The target is a lipocalin-like domain-containing protein from Acinetobacter.

Target sequence: MIKSGHINMKLTLLKKSLISFLLVSMSMFSANSFGYTPKDLQGIWAMHPLNNGIANLVEFSGNTSTLHPVQCDFETGLYTVDSIEKSNFKINKQNQIELYNEQGEFEQALRIISITDNQLVLEEAASDTIMLKFHYNKINKLTPNCIKYKK

Starting minibinder sequence: MKEKVEREVEEIAKGYVAYLEGEGLSPKEIKKELLIFADNVLDRTDDEKIKKIAKEKFEDFIQENFGGVPNENQ

Predicted starting complex, target first:
Amino acid sequence: MIKSGHINMKLTLLKKSLISFLLVSMSMFSANSFGYTPKDLQGIWAMHPLNNGIANLVEFSGNTSTLHPVQCDFETGLYTVDSIEKSNFKINKQNQIELYNEQGEFEQALRIISITDNQLVLEEAASDTIMLKFHYNKINKLTPNCIKYKK
Amino acid sequence: MKEKVEREVEEIAKGYVAYLEGEGLSPKEIKKELLIFADNVLDRTDDEKIKKIAKEKFEDFIQENFGGVPNENQ
Repeated sequence: MIKSGHINMKLTLLKKSLISFLLVSMSMFSANSFGYTPKDLQGIWAMHPLNNGIANLVEFSGNTSTLHPVQCDFETGLYTVDSIEKSNFKINKQNQIELYNEQGEFEQALRIISITDNQLVLEEAASDTIMLKFHYNKINKLTPNCIKYKK
Repeated sequence: MKEKVEREVEEIAKGYVAYLEGEGLSPKEIKKELLIFADNVLDRTDDEKIKKIAKEKFEDFIQENFGGVPNENQ
């Protein structure tokens, strides 16, 4: 099945993940899958900054996802915030966050890899083999993490 | 595995270029956006073997399709 190569075209970088038209295969034989709920996602999450300074914030509140697009300047320690984006979300049986725009149109799905008290890892499939990871720390207020991570 | 990753990178890059062309971007603008896109994809790719293969293939794709296109800063 052909996948879409769309990544974050409306905003500068990574405000949205690559949209894939791949059929997501259900794990048909996993009897031990644990379901995540919207309650598990609640709060404010700061993305680990990318090398180019992208360090978005995501807030989940009720069934609403609010994306704060953030660009860090590692030389100055300053950052800018672009226009926020609101989506509605639900979590499907495959532990994916399905995002819908304000018109109710499907935008993308992100698989929940893990949630702990202070860390969230999400994944989007760019293709059959190329998986894009999003790493977040839980935070108490809308403040980006503009500290470059060592690779 | 290498050949499969290379095909997938080429498909991803072609799809993105087609999207940008549909948005009306010039070859110079597309080259800039494709370089940014490739960097973001690689930065989000945790598997080091896949990352290395994909990096080399993105570089080859960009050189083959946009090597003669001036950079934004020229």

All structures and binding effects described here are computed, and only experiments could confirm them.

The first candidate carries the binder mutation E8Y, and its predicted affinity is about the same as that of the starting design, its parent. In helix 1, E8 hydrogen-bonds to target loop residues S127 and T129, but also lies near the like-charged D128. Tyrosine keeps no steady contact, and the binder adopts a different pose. The contacts do not explain why this costs so little, and the mutation is not kept.

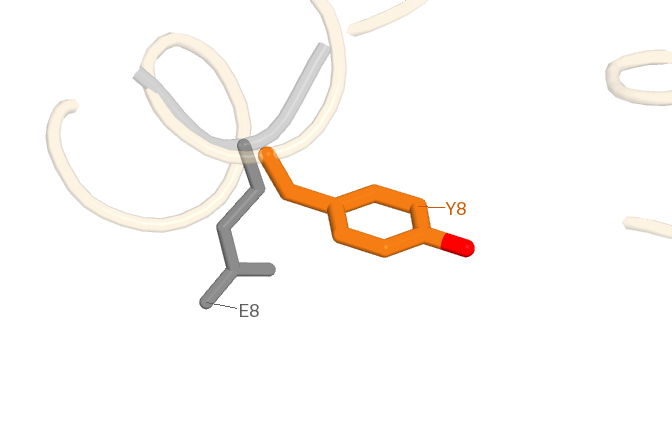
E8Y is shown with the old binder laid onto the new pose, the old side chain gray and the new one orange; target residues, blue in close-ups, are too distant to appear here. The close-ups each come from a single predicted structure, whose polar contacts are dashed; the discussion ignores those that don't recur across predictions.

L20A, also in helix 1, leaves the candidate level with the parent by the score. Neither leucine nor alanine makes a lasting contact with the target, which probably explains why the side chain can be shortened. The parent keeps L20.

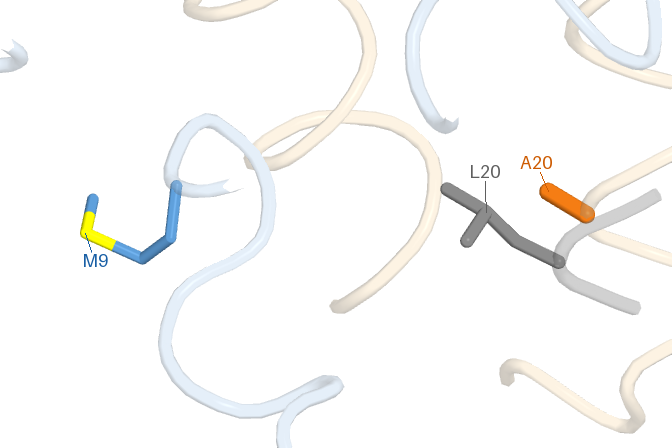
L20A is shown with target residue M9.

With E8S, predicted affinity is lower. Serine can form hydrogen bonds, but it reproduces none of those that glutamate makes to target S127 and T129, and the binder sits differently. Its shorter reach may matter, although tyrosine loses the same contacts without a penalty.

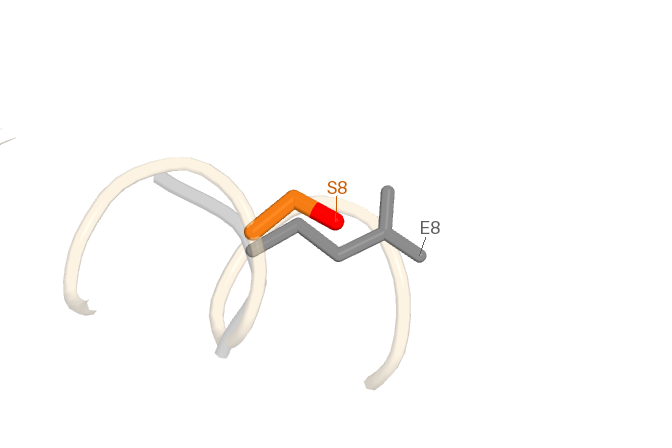
E8S is shown with the old binder overlaid on the new pose and no target residue near enough to draw.

The calculation disfavors the next mutation, R44Y in helix 2. Arginine lies against target L50, L132, K133 and F134, and its backbone hydrogen-bonds to that of K133. Tyrosine preserves the backbone bond and the hydrophobic contacts but no longer packs against K133. The pose shifts, and binder V41 leaves target L132. A long, flexible side chain appears to fit this surface better than a rigid ring.

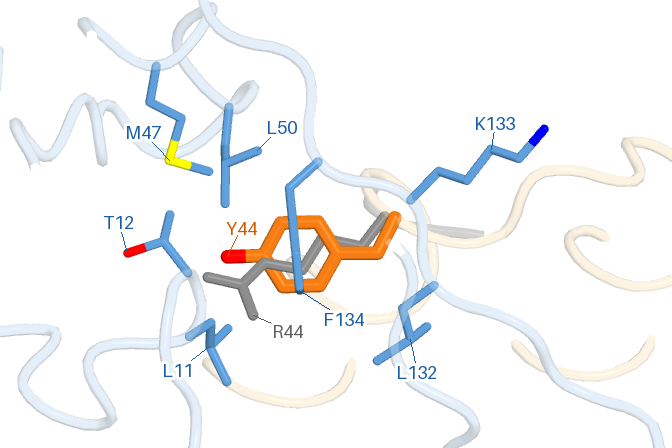
R44Y is shown among target residues including L50, L132, K133 and F134.

D46S, in the loop after helix 2, is inferior by the score. Aspartate forms a salt bridge with target K133, whereas serine touches the lysine without offering it a negative charge. Elsewhere, binder I36 gains contact with target N52, and binder D43 loses contact with target L50. The missing charge pair is the likeliest cause.

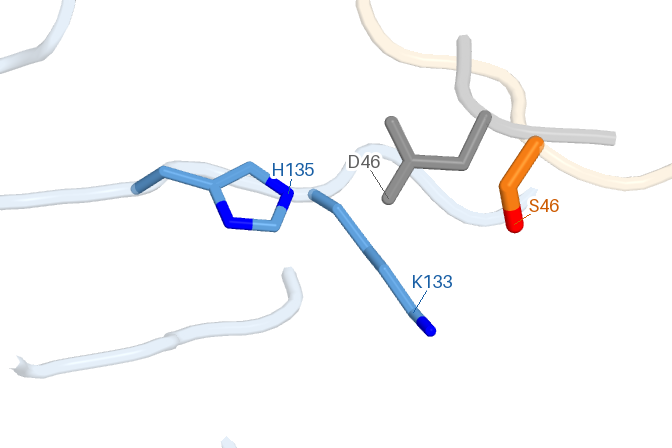
D46S is shown beside target K133 and H135.

The E8M candidate has lower predicted affinity than the parent. Methionine is roughly as long as glutamate but lacks its carboxylate. The hydrogen bonds to target S127 and T129 disappear and the binder takes another pose, suggesting that length alone cannot hold this loop.

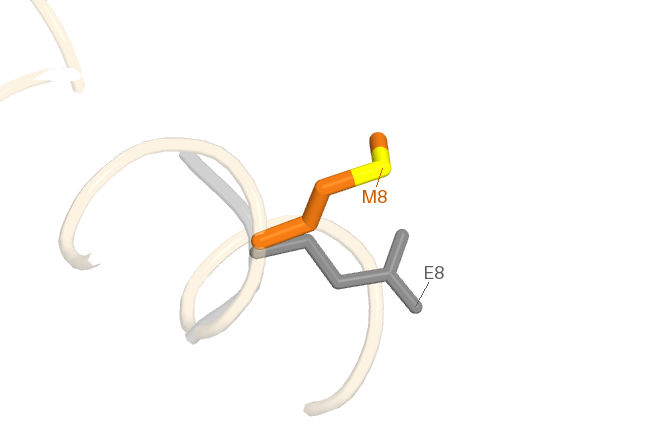
E8M is shown with the old binder laid onto the new pose and no target residue within drawing range.

D43P places proline in helix 2, and predicted affinity is far lower. The parent's aspartate rests against target L50 and N51, hydrogen-bonds to the N51 backbone, and engages target K151 through a salt bridge and a backbone hydrogen bond. Proline retains none of this, and in the shifted pose binder R44 also loses target F134. Because proline has no amide hydrogen, it may additionally distort the helix.

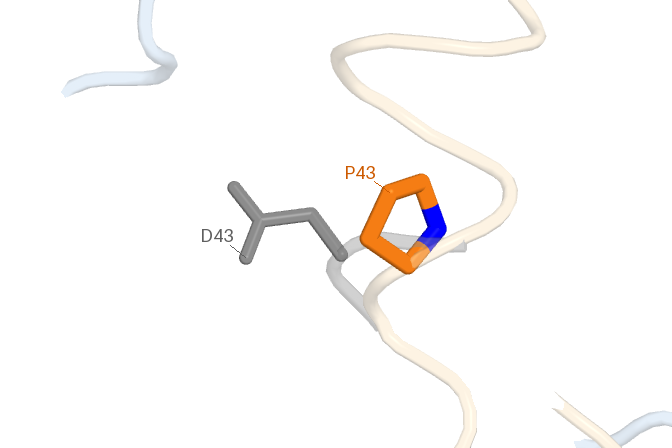
D43P is shown with the old binder superimposed on the new pose, without any target residue close enough to include.

Tyrosine at the same position, D43Y, is disfavored by the calculation. The ring only grazes target Y149 and K151, and as the pose shifts, binder N40 loses its hydrogen bond to target N52. Aromatic bulk seems a poor substitute for the polar interactions of aspartate.

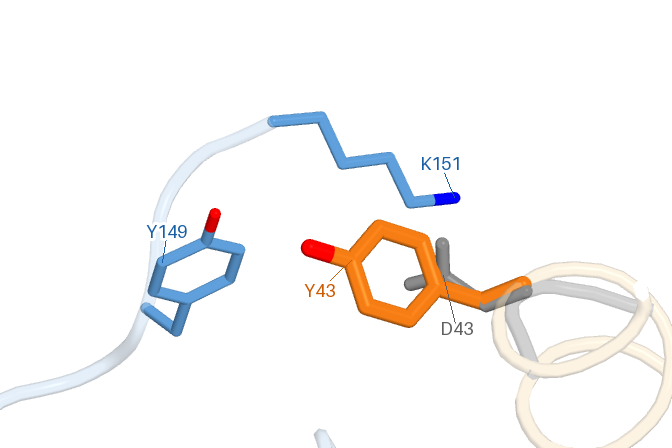
D43Y is shown near target Y149 and K151, with the old binder laid onto the new pose.

For V41P, the candidate is far inferior by the score. Valine in helix 2 makes a hydrophobic contact with target L132. The proline variant cannot be placed on the target reliably, so its contacts cannot be compared. A plausible cause is disruption of the helix that also presents binder N40, D43 and R44.

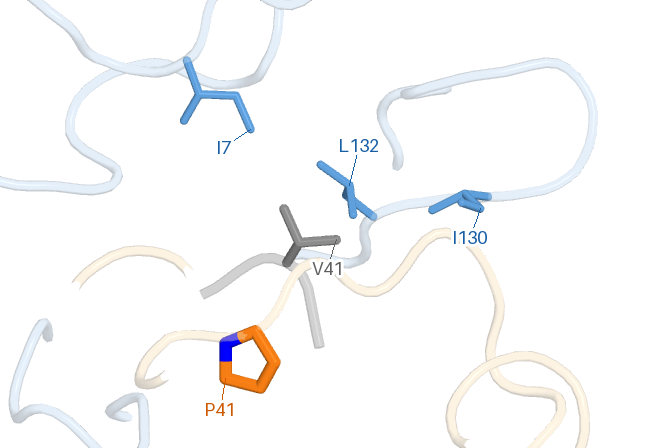
V41P is shown on the earlier design's pose, with target I7, I130 and L132.

T45I leaves predicted affinity essentially unchanged. This loop threonine only brushes target I130, M131 and L132, while the more hydrophobic isoleucine settles against I130. However, the pose shifts and binder V41 loses target L132, so the gain and loss may cancel. The starting design remains the parent.

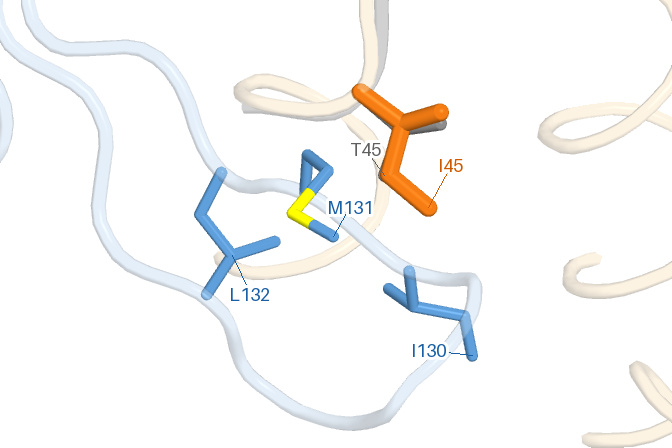
T45I is shown alongside target I130, M131 and L132.

V41F puts an aromatic ring on helix 2, and predicted affinity is higher. Where valine reaches only target L132, phenylalanine spans A126, I130 and L132. As the pose adjusts, binder R44 gains a salt bridge to target E124 and binder I50 meets target I130, while binder E8 stops packing against target D128. The larger side chain probably helps by covering more of this nonpolar patch and shielding it from water. This candidate becomes the parent.

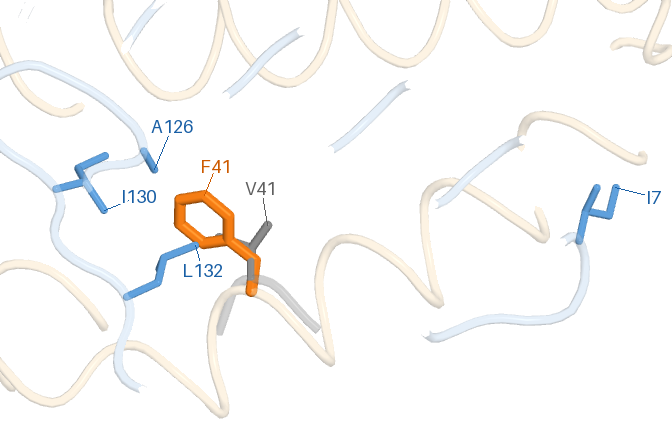
V41F is shown with target I7, A126, I130 and L132.

On the new parent, E8D is neither favored nor disfavored by the calculation. The shorter aspartate gives up target T129 but still hydrogen-bonds to S127, and it remains near the negative charge of D128. A partial hold on this target loop appears sufficient here. The parent retains E8.

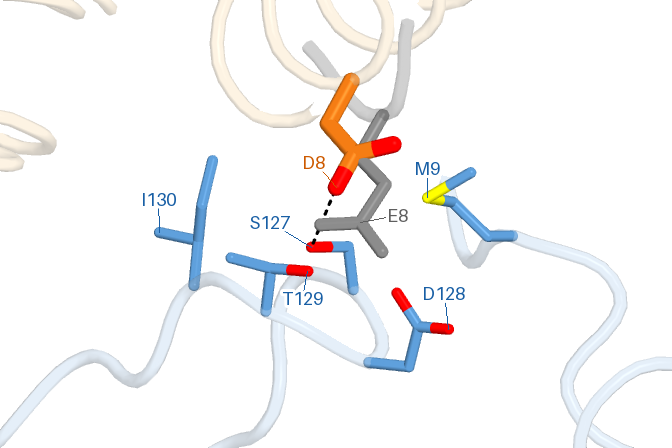
E8D is shown with target residues including S127, D128 and T129.

I50L, in helix 3, gives a candidate that is inferior by the score. Isoleucine contacts target I130, but its isomer leucine only skims T129, and binder F41 loses target A126 as well. Since the two side chains are similarly hydrophobic, the position of the branch probably determines the fit.

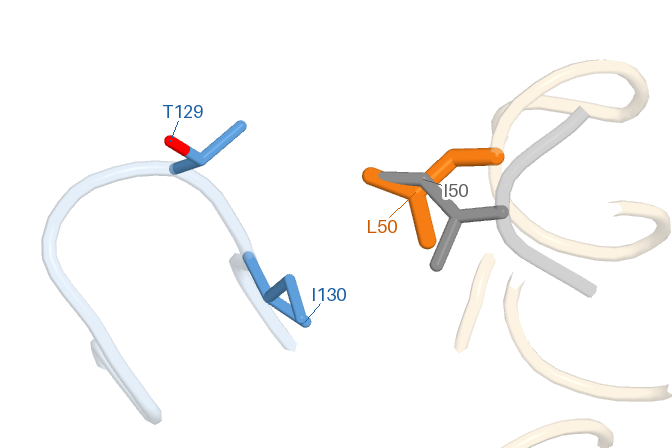
I50L is shown next to target T129 and I130.

With K4P, near the start of helix 1, predicted affinity is lower. Lysine forms a salt bridge with target D128, whereas proline makes only glancing contact with T129 in a shifted pose. The lost charge and proline's poor fit to a helix could both contribute, and this mutation cannot separate them.

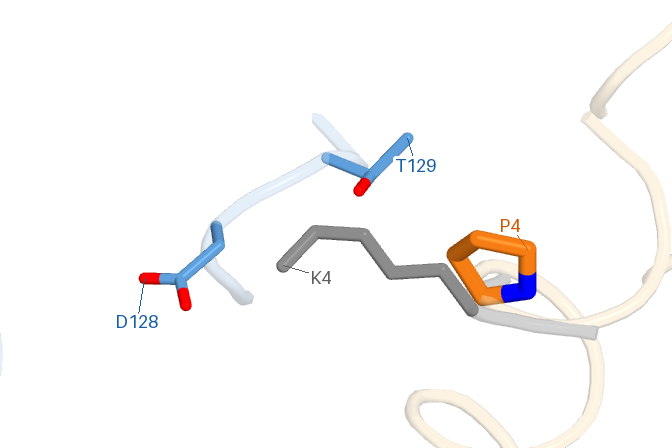
K4P is shown with target D128 and T129.

Y19M, further along helix 1, is comparable to the parent by the score. Tyrosine has no steady partner in the parent, while methionine lies against target L14 and L18. The pose also shifts to bring binder I12 onto target L22. Why these added hydrophobic contacts bring no predicted benefit is unclear, and the mutation is not carried forward.

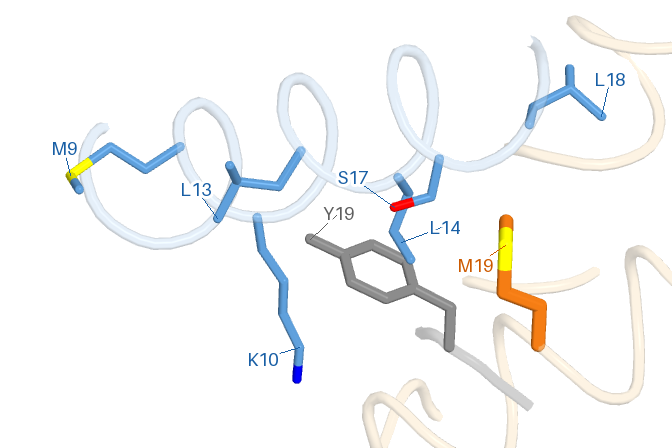
Y19M is shown among target residues including K10, L14 and L18.

D46A is disfavored by the calculation. Alanine loses the salt bridge to target K133 and scarcely reaches M131. In the shifted pose, binder R44 gains packing against target K133 but loses its salt bridge to E124, and binder D43 releases the backbone of target N51. Serine and alanine both remove the charge and both fall below their parents, which supports a role for the carboxylate.

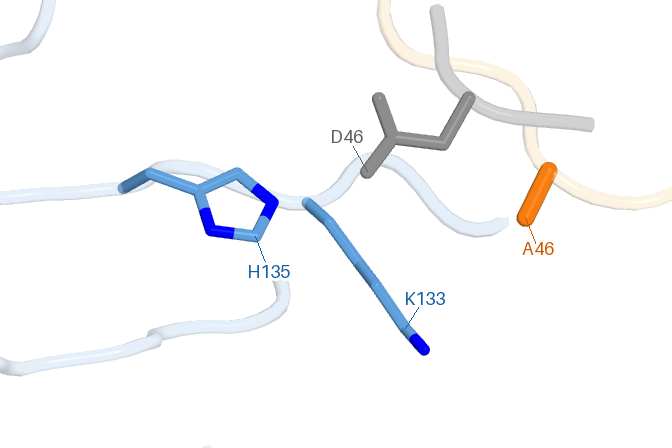
D46A is shown near target K133 and H135.

The I50S candidate has lower predicted affinity. Small, polar serine makes no lasting contact in place of isoleucine's packing against target I130, and the pose shifts. Taken with the leucine result, this suggests that the site needs both nonpolar bulk and a particular shape.

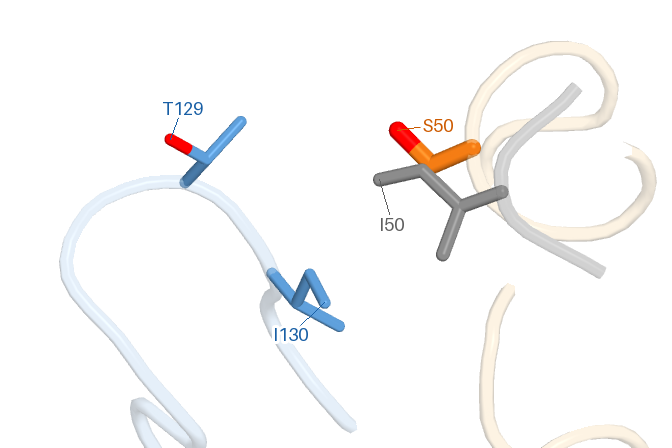
I50S is shown with target T129 and I130.

D43L is inferior to the parent by the score. In this parent, aspartate's contact is a hydrogen bond to the backbone of target N51. Leucine is similarly branched, but its side chain cannot make that bond and only brushes target N51 and K151 as the pose moves. As with proline and tyrosine, the loss of a polar contact is a likely contributor.

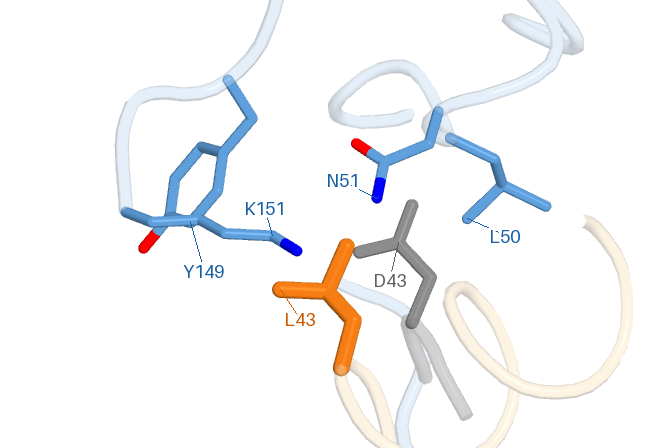
D43L is shown among target L50, N51, Y149 and K151.

N40D exchanges an amide for a carboxylate in helix 2 and is favored by the calculation. Asparagine touches target L50 and hydrogen-bonds to N52. Aspartate rests against target L50 and N51 and hydrogen-bonds to the backbones of N51 and N52, as well as to the N51 side chain. A carboxylate is a strong acceptor for such NH groups, which probably explains the gain. The pose shifts, bringing binder I36 against target N51 and binder R44 against target K133. Binder D43 loses its bond to target N51, and R44 its salt bridge to target E124, but these losses are apparently outweighed. The mutation is kept.

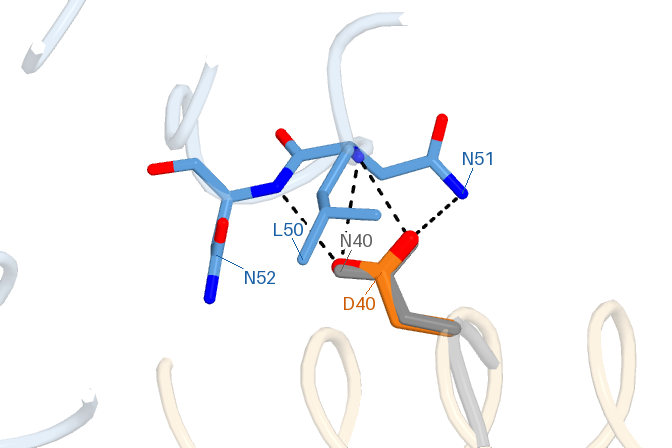
N40D is shown with target L50, N51 and N52, with the old binder laid onto the new pose.

The best design overall combines V41F and N40D. Its predicted affinity is far higher than that of the starting design, and its interface is modelled with confidence.

Final sequence: MKEKVEREVEEIAKGYVAYLEGEGLSPKEIKKELLIFADDFLDRTDDEKIKKIAKEKFEDFIQENFGGVPNENQ

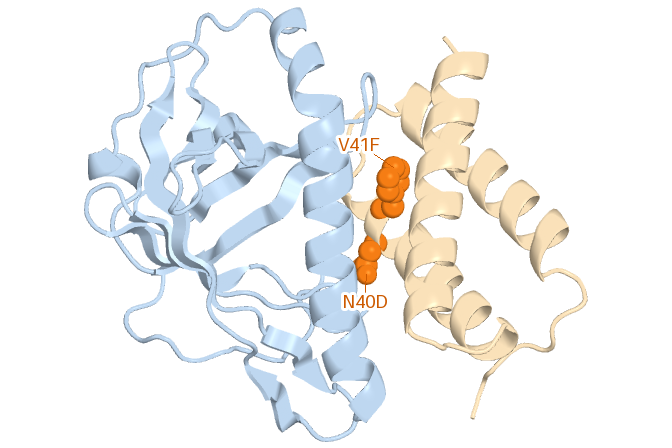
The final complex is shown with the target pale blue, the binder pale orange, and the side chains introduced by N40D and V41F as orange spheres.

Against this target, the predictions favor a binder whose helix 2 combines polar and hydrophobic contacts. Position 40 suits an aspartate that accepts hydrogen bonds from the target's N51 and N52, and position 41 suits a large nonpolar ring covering target A126, I130 and L132. At position 44, arginine is preferred to tyrosine, lying across target L50, L132, K133 and F134. Beyond the helix, the calculation favors an acidic residue at 46 to pair with target K133, and isoleucine at 50 against target I130.

On helix 1, either glutamate or aspartate at position 8 engages target S127. Tyrosine is tolerated there in another pose, but serine and methionine are disfavored. Aspartate is preferred to every replacement tried at binder position 43, although all were tried before N40D, after which it has no steady contact. The predictions argue against placing proline in the contacting helices, removing the charge at 46, or reshaping the side chain at 50. They also suggest that extra hydrophobic contact is not enough by itself, since it helps at position 41 but makes little difference at 19 or 45.